Client: The target is Fumarase D, with the sequence MKDRTYESITSEDEVCCIIGQAVIELSTEQQPVTKSTLALKLLSMADRDSDDERVLLYWIARKAINQPQYLVNQQQQWA

The starting antibody Fv, numbered sequentially along its heavy chain (HC) and light chain (LC), is VH: QVQLKESGPGLVAPSQSLSITCTVSGFSLTSAFINWVRQPPGKGLEWLGMIMTSGSTSYNSALKSRLSISKDNSKSQVFLKMNSLHTDDTARYYCARLGDFYIDYWGQGTTLTVSS VL: DIQMTQSPASLSASVGETVTITCRASGNIEYAIAWYQQKQGKSPQLLVYYAKRLADGVPSRFSGSGSGTQYSLKINSLQPEDFGSYYCQHVEVGTLTFGGGTKLEIK

A model of the two together, with the target as the first chain:
Amino acid sequence: MKDRTYESITSEDEVCCIIGQAVIELSTEQQPVTKSTLALKLLSMADRDSDDERVLLYWIARKAINQPQYLVNQQQQWA
Amino acid sequence: QVQLKESGPGLVAPSQSLSITCTVSGFSLTSAFINWVRQPPGKGLEWLGMIMTSGSTSYNSALKSRLSISKDNSKSQVFLKMNSLHTDDTARYYCARLGDFYIDYWGQGTTLTVSS
Amino acid sequence: DIQMTQSPASLSASVGETVTITCRASGNIEYAIAWYQQKQGKSPQLLVYYAKRLADGVPSRFSGSGSGTQYSLKINSLQPEDFGSYYCQHVEVGTLTFGGGTKLEIK
């Protein structure tokens, strides 16, 4: 059984990094950076990410694109 | 091959509790979220809840007070418990694997009949 | 929580016809929608994910479309094996939601 860690998930930092990666990928592909292109890019990034424990971060990232204040509100851990 | 198989009591009296076991094979419960979904006869699909890789759970808010989902990673088993059964809880109960944003594998389901 | 409103609830059509089933979300779901087919007496099976991507083995006569809050599943040139029920699905942080379903019957 996988032990839970006592370390707080720094989900805001990780979510921001995931969104930043999406921006970089869109720019590299010469696509506009919009809510719609980011939302779709995040789906494809989740598909490529072999770490299934990171599914929650992609869910949070997509919610944050539509509701940025979500990142500043305290959120219960899902992991 | 990925497989999920539900097993449960079949017939239960009202006010009693339900316990259904989902046994999985072909993947580890540490790498997938498992969902419970039910379908009353002739009706649509109703999501009951999920258990995440960490063991954290989330439930359908209308049913949350009666539901409990747990798992044993070493036995490859996920458990659904539901208290205070009514005849309206008669349904086929499925466990299903959630990848990232969609269910990729379903169990065959097990039928629960709640009859007085 | 996001609500998924699926229409029509039932639909009669003949083999060879083209049909469209629609799901409307109560808020933007931005392509995070899947479609499932359930034949009588069977478990649901994935048809389409991410709004437009066909699951492995799904015939090309199925297609998904839409953006924002409005999404559709289209079935071109219906075959006898396509009759059954169809469901859309969205998942968001901690909540999975199905549409009410569409029963597709032979006319």
């Amino acid at each position: 059984m996988k032990d839970r860690t006592y370390e707080s998930i720094t989900s805001e930092d990780e979510v921001c990094c995931i969104i930043g990666q999406a921006v970089i990928e869109l720019s590299t592909e010469q696509q506009p950076v919009t809510k719609s292109t980011l939302a779709l890019k995040l789906l494809s990034m989740a598909d490529r990410d072999s770490d299934d424990e990171r599914v929650l971060l992609y869910w949070i990232a997509r919610k944050a694109i539509n509701q940025p204040q979500y990142l500043v509100n305290q959120q219960q851990q899902w992991a | 091959q990925v497989q999920l198989k539900e097993s449960g009591p079949g017939l239960v009296a009202p006010s009693q509790s339900l316990s259904i076991t989902c046994t999985v094979s072909g993947f580890s419960l540490t790498s997938a979220f498992i969902n419970w979904v039910r379908q009353p006869p002739g009706k649509g699909l109703e999501w009951l809840g999920m258990i995440m890789t960490s063991g954290s759970t989330s439930y359908n808010s209308a049913l949350k007070s009666r539901l409990s989902i747990s798992k044993d990673n070493s036995k490859s088993q996920v458990f659904l418990k539901m208290n205070s059964l009514h005849t309206d809880d008669t349904a086929r109960y499925y466990c299903a694997r959630l990848g990232d944003f969609y269910i990729d594998y379903w169990g065959q389901g097990t039928t629960l009949t709640v009859s007085s | 929580d996001i609500q998924m409103t699926q229409s029509p609830a039932s639909l009669s059509a003949s083999v060879g016809e083209t049909v469209t089933i629609t799901c409307r979300a109560s808020g933007n779901i931005e392509y995070a929608i899947a479609w499932y087919q359930q034949k009588q007496g069977k478990s649901p099976q994935l048809l389409v994910y991410y709004a437009k991507r066909l699951a492995d083995g799904v015939p090309s006569r199925f297609s998904g479309s839409g953006s924002g809050t409005q999404y559709s599943l289209k079935i071109n040139s219906l075959q006898p094996e396509d009759f059954g029920s169809y469901y859309c699905q969205h998942v968001e942080v901690g909540t999975l939601t199905f549409g009410g379903g569409t029963k597709l019957e032979i006319k």

Consultant: Every structure and outcome here is a model's prediction, plausible but untested by experiment.

Client: Should the candidate HC D100M/LC I29K bind worse than the starting design?

Consultant: Yes, it is predicted to be far worse. In the start, HC D100 in CDR-H3 lies against target A46, near the like charges of D47 and D52, and the LC I29 backbone in CDR-L1 hydrogen-bonds to target R62. The candidate has no reliable pose, so neither edit can be blamed specifically. The start remains the parent sequence.

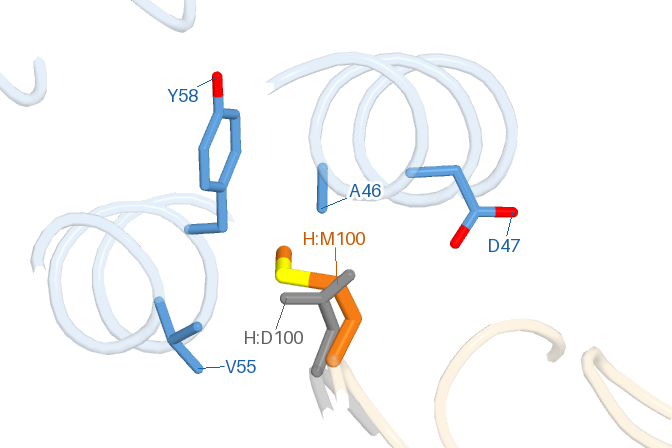
HC D100M laid onto the earlier pose, with the old side chain gray, the new one orange, and target A46, D47, V55 and Y58 blue. The close-ups each come from a single predicted structure, whose polar contacts are dashed; the discussion ignores those that don't recur across predictions.

Client: Consider HC D100K. Does it raise, lower or preserve binding?

Consultant: It raises predicted binding. The lysine forms a salt bridge with target D52, hydrogen-bonds to the backbone of A46 and D49, and lies along A46 and V55. The backbone bond to target W59 survives, and HC T53 now reaches target E53. Turning repulsion into attraction at this acidic patch probably explains the gain. This becomes the parent sequence.

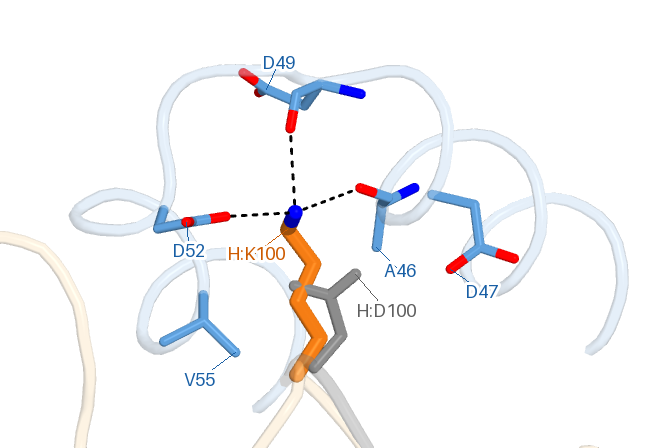
HC D100K with target A46, D47, D49, D52 and V55.

Client: Is LC A32G/Y50L worth making?

Consultant: Probably not; binding is predicted to fall. Leucine at LC 50 in CDR-L2 still meets target L43 and D47 but cannot make the tyrosine's hydrogen bond to D47. LC 32 only grazes the target either way. The LC Y31 bond to target S36 and the HC T53 contact also go, so the cause is uncertain.

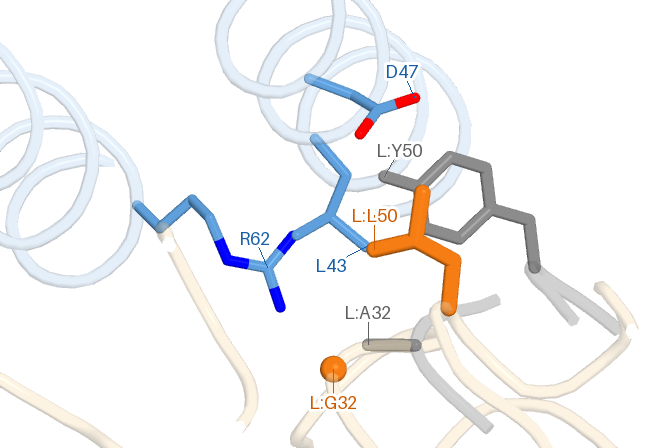
LC A32G/Y50L with target L43, D47 and R62.

Client: Judge HC M52S/LC E92D: does binding drop?

Consultant: No, it climbs in the model. HC 52 in CDR-H2 has no lasting contact before or after, and the shorter acid at LC 92 in CDR-L3 keeps the salt bridge to target K63. The contacts don't explain the gain. Both edits join the parent sequence.

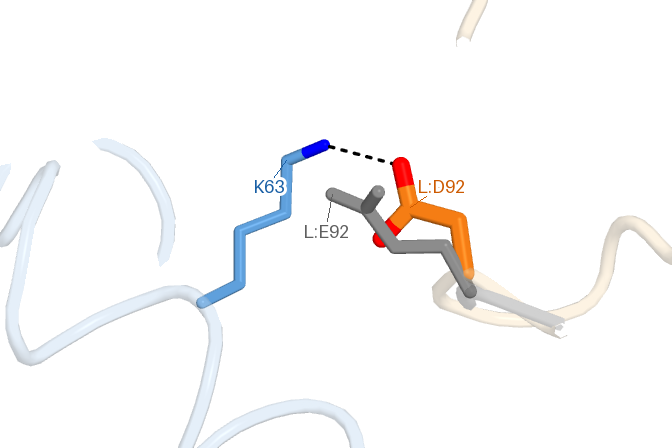
LC E92D with target K63.

Client: Is HC K100G enhancing, neutral or detrimental?

Consultant: Detrimental to predicted affinity. Glycine retains only the backbone bond to target W59, and LC E30 loses its hold on target S36. Glycine is uncharged, so the lysine apparently contributes more than relief from repulsion. It stays.

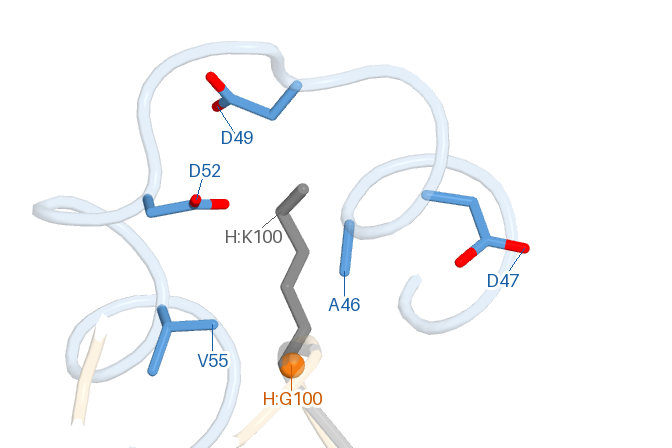
HC K100G with target A46, D47, D49, D52 and V55.

Client: Should LC Y31F bind worse than the parent sequence?

Consultant: No, I expect about the same. Either ring rests on target L40, so the hydroxyl seems dispensable, although LC E30 again lets go of target S36. The edit is not kept.

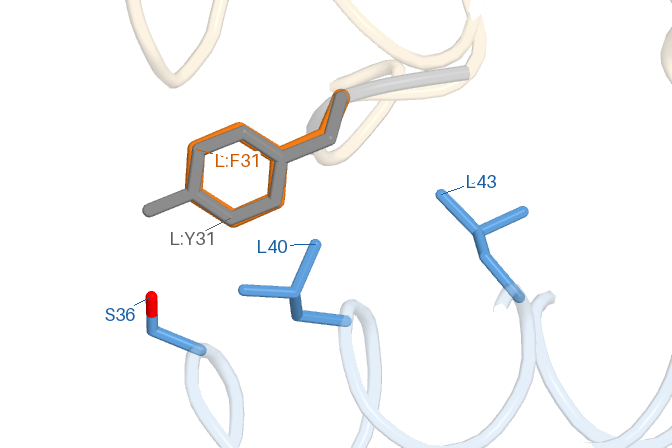
LC Y31F with target S36, L40 and L43.

Client: What does HC G99H/LC Y31A do to binding?

Consultant: It raises it, by prediction. HC 99 in CDR-H3 holds no steady contact as either residue, while alanine at LC 31 gives up the ring's packing and just brushes target L40 and L43. Histidine might restrain the loop, or alanine ease crowding, but the contacts establish neither. Both enter the parent sequence.

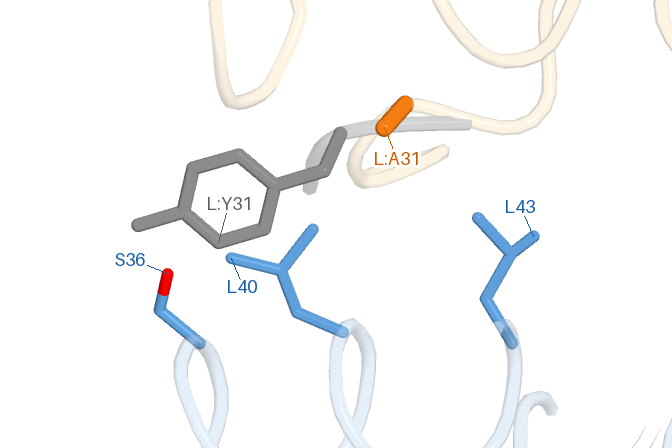
LC Y31A with target S36, L40 and L43.

Client: Would HC F101I/LC A32G be worth it?

Consultant: Probably not; a loss is predicted. HC F101 in CDR-H3 nestles among target L43, A46, W59 and R62, whereas isoleucine reaches only L43. The broad ring likely fills this site better. However, LC A32G, which loses a faint touch on target L43, has now appeared in two weaker candidates and may contribute.

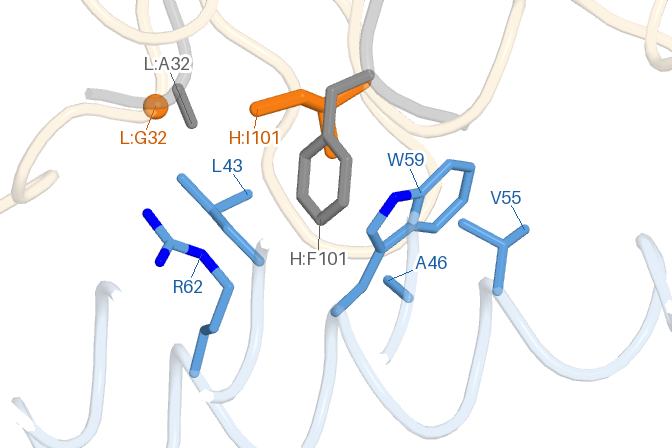
HC F101I/LC A32G with target L43, A46, V55, W59 and R62.

Client: Does binding drop with LC E30Y/K52N?

Consultant: No, it holds steady in the model. Tyrosine at LC 30 trades a hydrogen bond to target S36 for one to N66 and adds packing on K35, while keeping the S36 and A39 packing and the backbone bond to R62. LC 52 stays clear of the target. The exchange looks even, and the parent sequence stands.

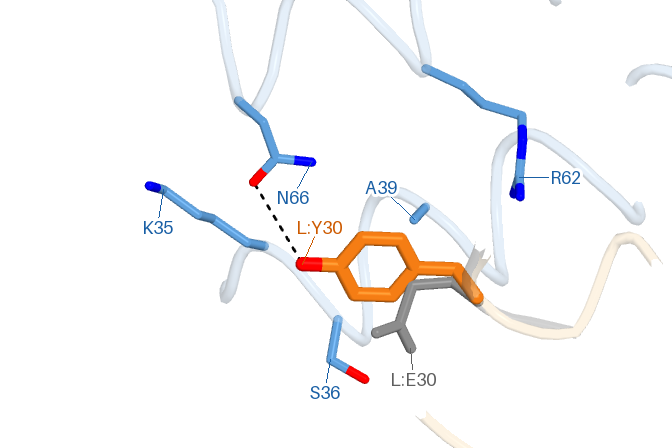
LC E30Y with target K35, S36, A39, R62 and N66.

Client: How would you classify HC F33T/LC V93G?

Consultant: Detrimental, as modelled. HC F33 in CDR-H1 covers target V55 and W59, and LC V93 in CDR-L3 sits against target W59, I60 and K63. The smaller residues surrender nearly all of this packing. HC K100 gains a bond to the target D47 backbone, but its salt bridge and that of LC D92 both break.

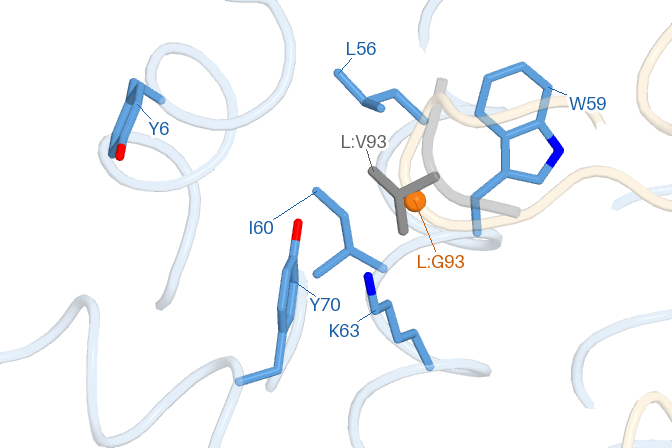
LC V93G with target Y6, L56, W59, I60, K63 and Y70.

Client: Should HC S56N/LC V93G bind worse than the parent sequence?

Consultant: No, the prediction is about the same. The LC G93 backbone now hydrogen-bonds to target Y70 and W78. HC 56 in CDR-H2, previously unengaged, bonds to target E53 and leans on W78, and HC S52 and M50 gain contacts with those residues. This may offset the missing valine, or HC F33T may have caused the previous loss. Neither edit is kept.

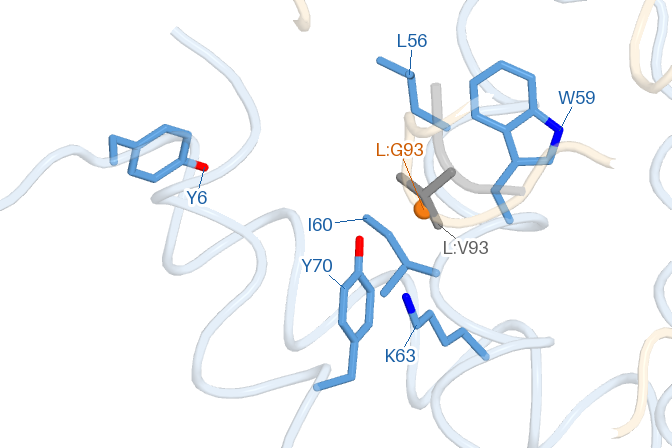
LC V93G with target Y6, L56, W59, I60, K63 and Y70.

Client: Consider HC S54L/G55V. What happens to binding?

Consultant: It is expected to be preserved. Leucine at HC 54 replaces a hydrogen bond to target E53 with packing, while HC S52 picks up a bond to that glutamate and HC T53 meets target D52. HC 55 remains unengaged. CDR-H2 seems adaptable here, and the parent sequence is unchanged.

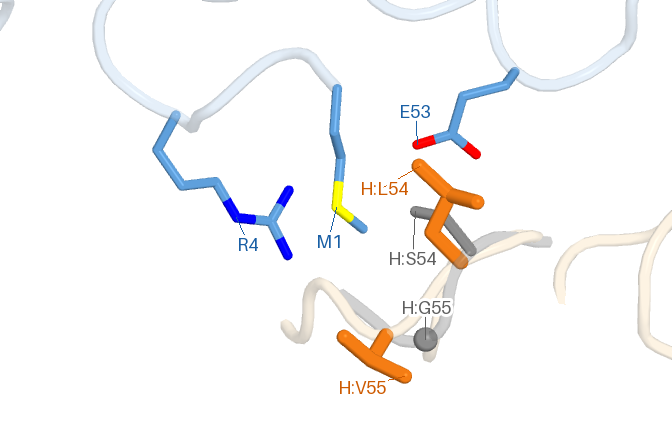
HC S54L/G55V with target M1, R4 and E53.

Client: Is HC S56G worthwhile?

Consultant: Not for binding; no change is expected. Neither residue makes steady contact with the target, so there is probably little to lose. The serine stays.

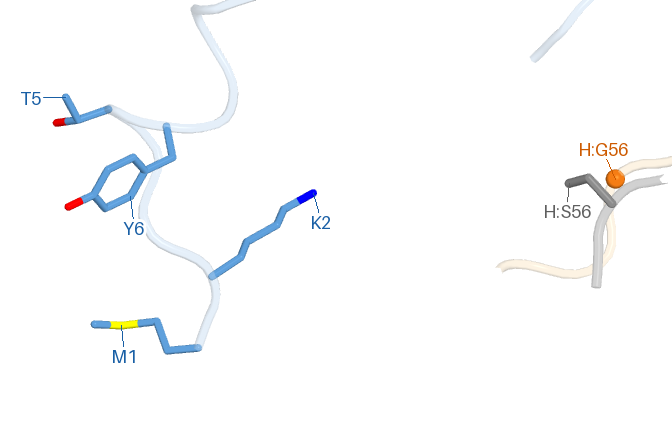
HC S56G with target M1, K2, T5 and Y6.

Client: Judge HC F33Y/K100S: does binding drop?

Consultant: Yes, it drops in the prediction. Tyrosine at HC 33 still covers target V55 and W59. Serine at HC 100 touches target A46, but lacks the lysine's salt bridge and its reach to D49 and V55. New hydrogen bonds to target D52, from the HC S100 backbone and HC H99, apparently don't compensate. The missing lysine is the likelier cause.

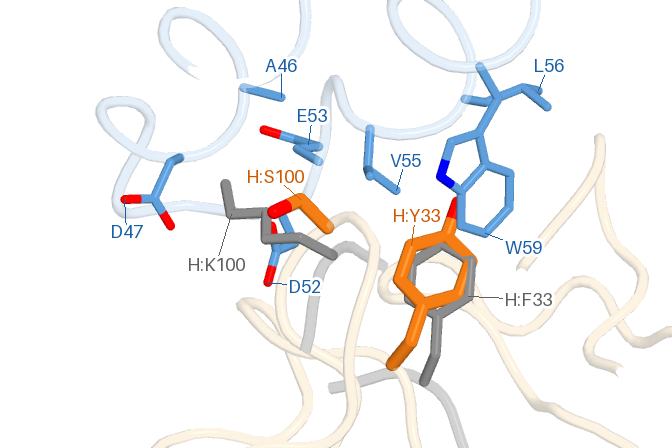
HC F33Y/K100S with target A46, D47, D52, E53, V55, L56 and W59.

Client: Is HC K100D/LC D92E enhancing, neutral or detrimental?

Consultant: Strongly detrimental, by prediction. Both edits restore starting residues. LC E92 still pairs with target K63, but HC D100 again faces the negative charges of target D47 and D52. The LC Y50 bond to D47 vanishes, as do the contacts of HC T53 with target E53 and HC F101 with target A46. Repulsion probably dominates, although the LC edit may add to the loss.

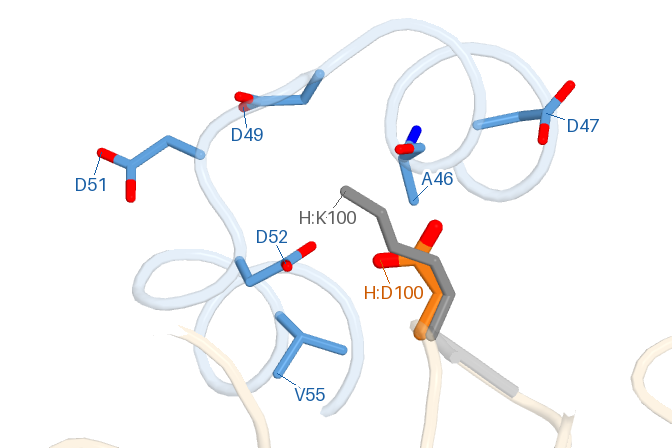
HC K100D with target A46, D47, D49, D51, D52 and V55.

Client: Should LC N28Y bind worse than the parent sequence?

Consultant: No, it should be about level in the model. The asparagine in CDR-L1 grazes target N66, and tyrosine settles against it. This apparently peripheral contact seems to add little, and the edit is left out.

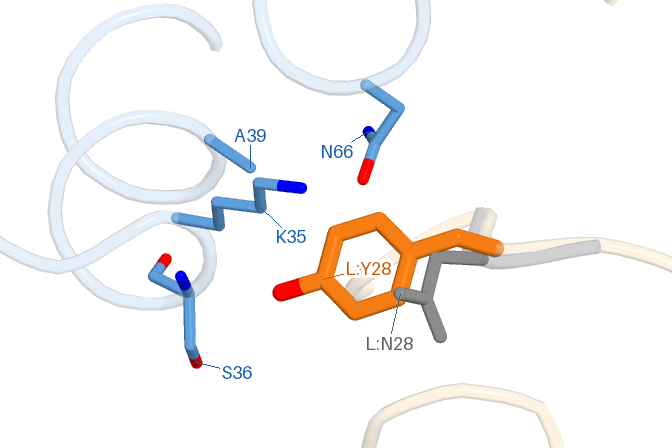
LC N28Y with target K35, S36, A39 and N66.

Client: Does LC E30A/Y50F raise, lower or preserve binding?

Consultant: It lowers predicted binding. Alanine at LC 30 keeps the backbone bond to target R62 but loses S36 and A39. Phenylalanine at LC 50 packs as before, without the hydrogen bond to target D47. Both candidates that replace this tyrosine fare worse, which suggests its hydroxyl matters, though each has a second edit.

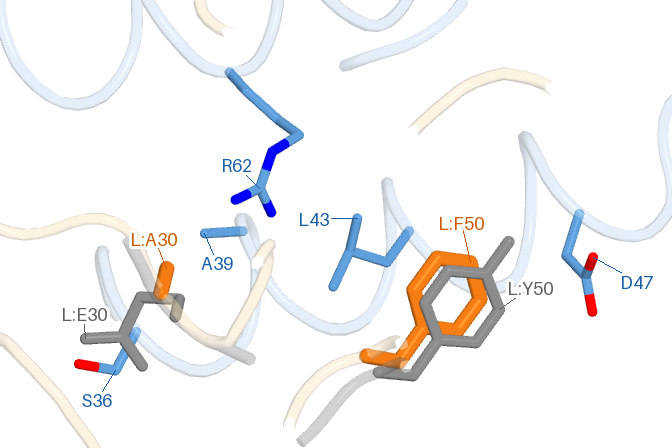
LC E30A/Y50F with target S36, A39, L43, D47 and R62.

Client: Which design is best overall?

Consultant: The parent sequence carrying HC M52S/G99H/D100K and LC Y31A/E92D. It is predicted to bind far better than the start, with moderate confidence in the interface. Its sequence is VH: QVQLKESGPGLVAPSQSLSITCTVSGFSLTSAFINWVRQPPGKGLEWLGMISTSGSTSYNSALKSRLSISKDNSKSQVFLKMNSLHTDDTARYYCARLHKFYIDYWGQGTTLTVSS VL: DIQMTQSPASLSASVGETVTITCRASGNIEAAIAWYQQKQGKSPQLLVYYAKRLADGVPSRFSGSGSGTQYSLKINSLQPEDFGSYYCQHVDVGTLTFGGGTKLEIK

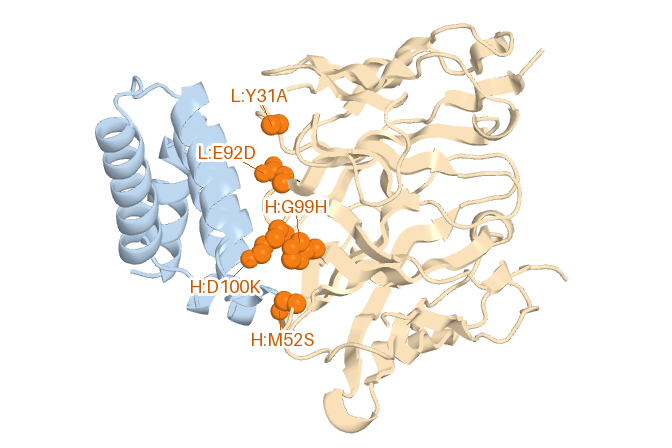
The final complex, with the target pale blue, the binder pale orange and side chains that differ from the start as orange spheres.

Client: What does this target want from a binder?

Consultant: The predictions most clearly favor a long, positive side chain at HC 100, facing the acidic patch around target D47 and D52. They also favor hydrophobic cover for target W59, supplied by HC F33, M50, L98 and F101 and LC V91 and V93. The rings at HC 33 and 101 look worth keeping, on evidence from paired edits.

Around that core, they favor tyrosine at LC 50 for target D47, aspartate at LC 92 for target K63, and a side chain at LC 30 large enough to reach target S36 and A39. LC 31 needs no ring, and LC 28 and HC 54 to 56 seem tolerant. They argue against small residues at HC 100 and, above all, a negative charge there.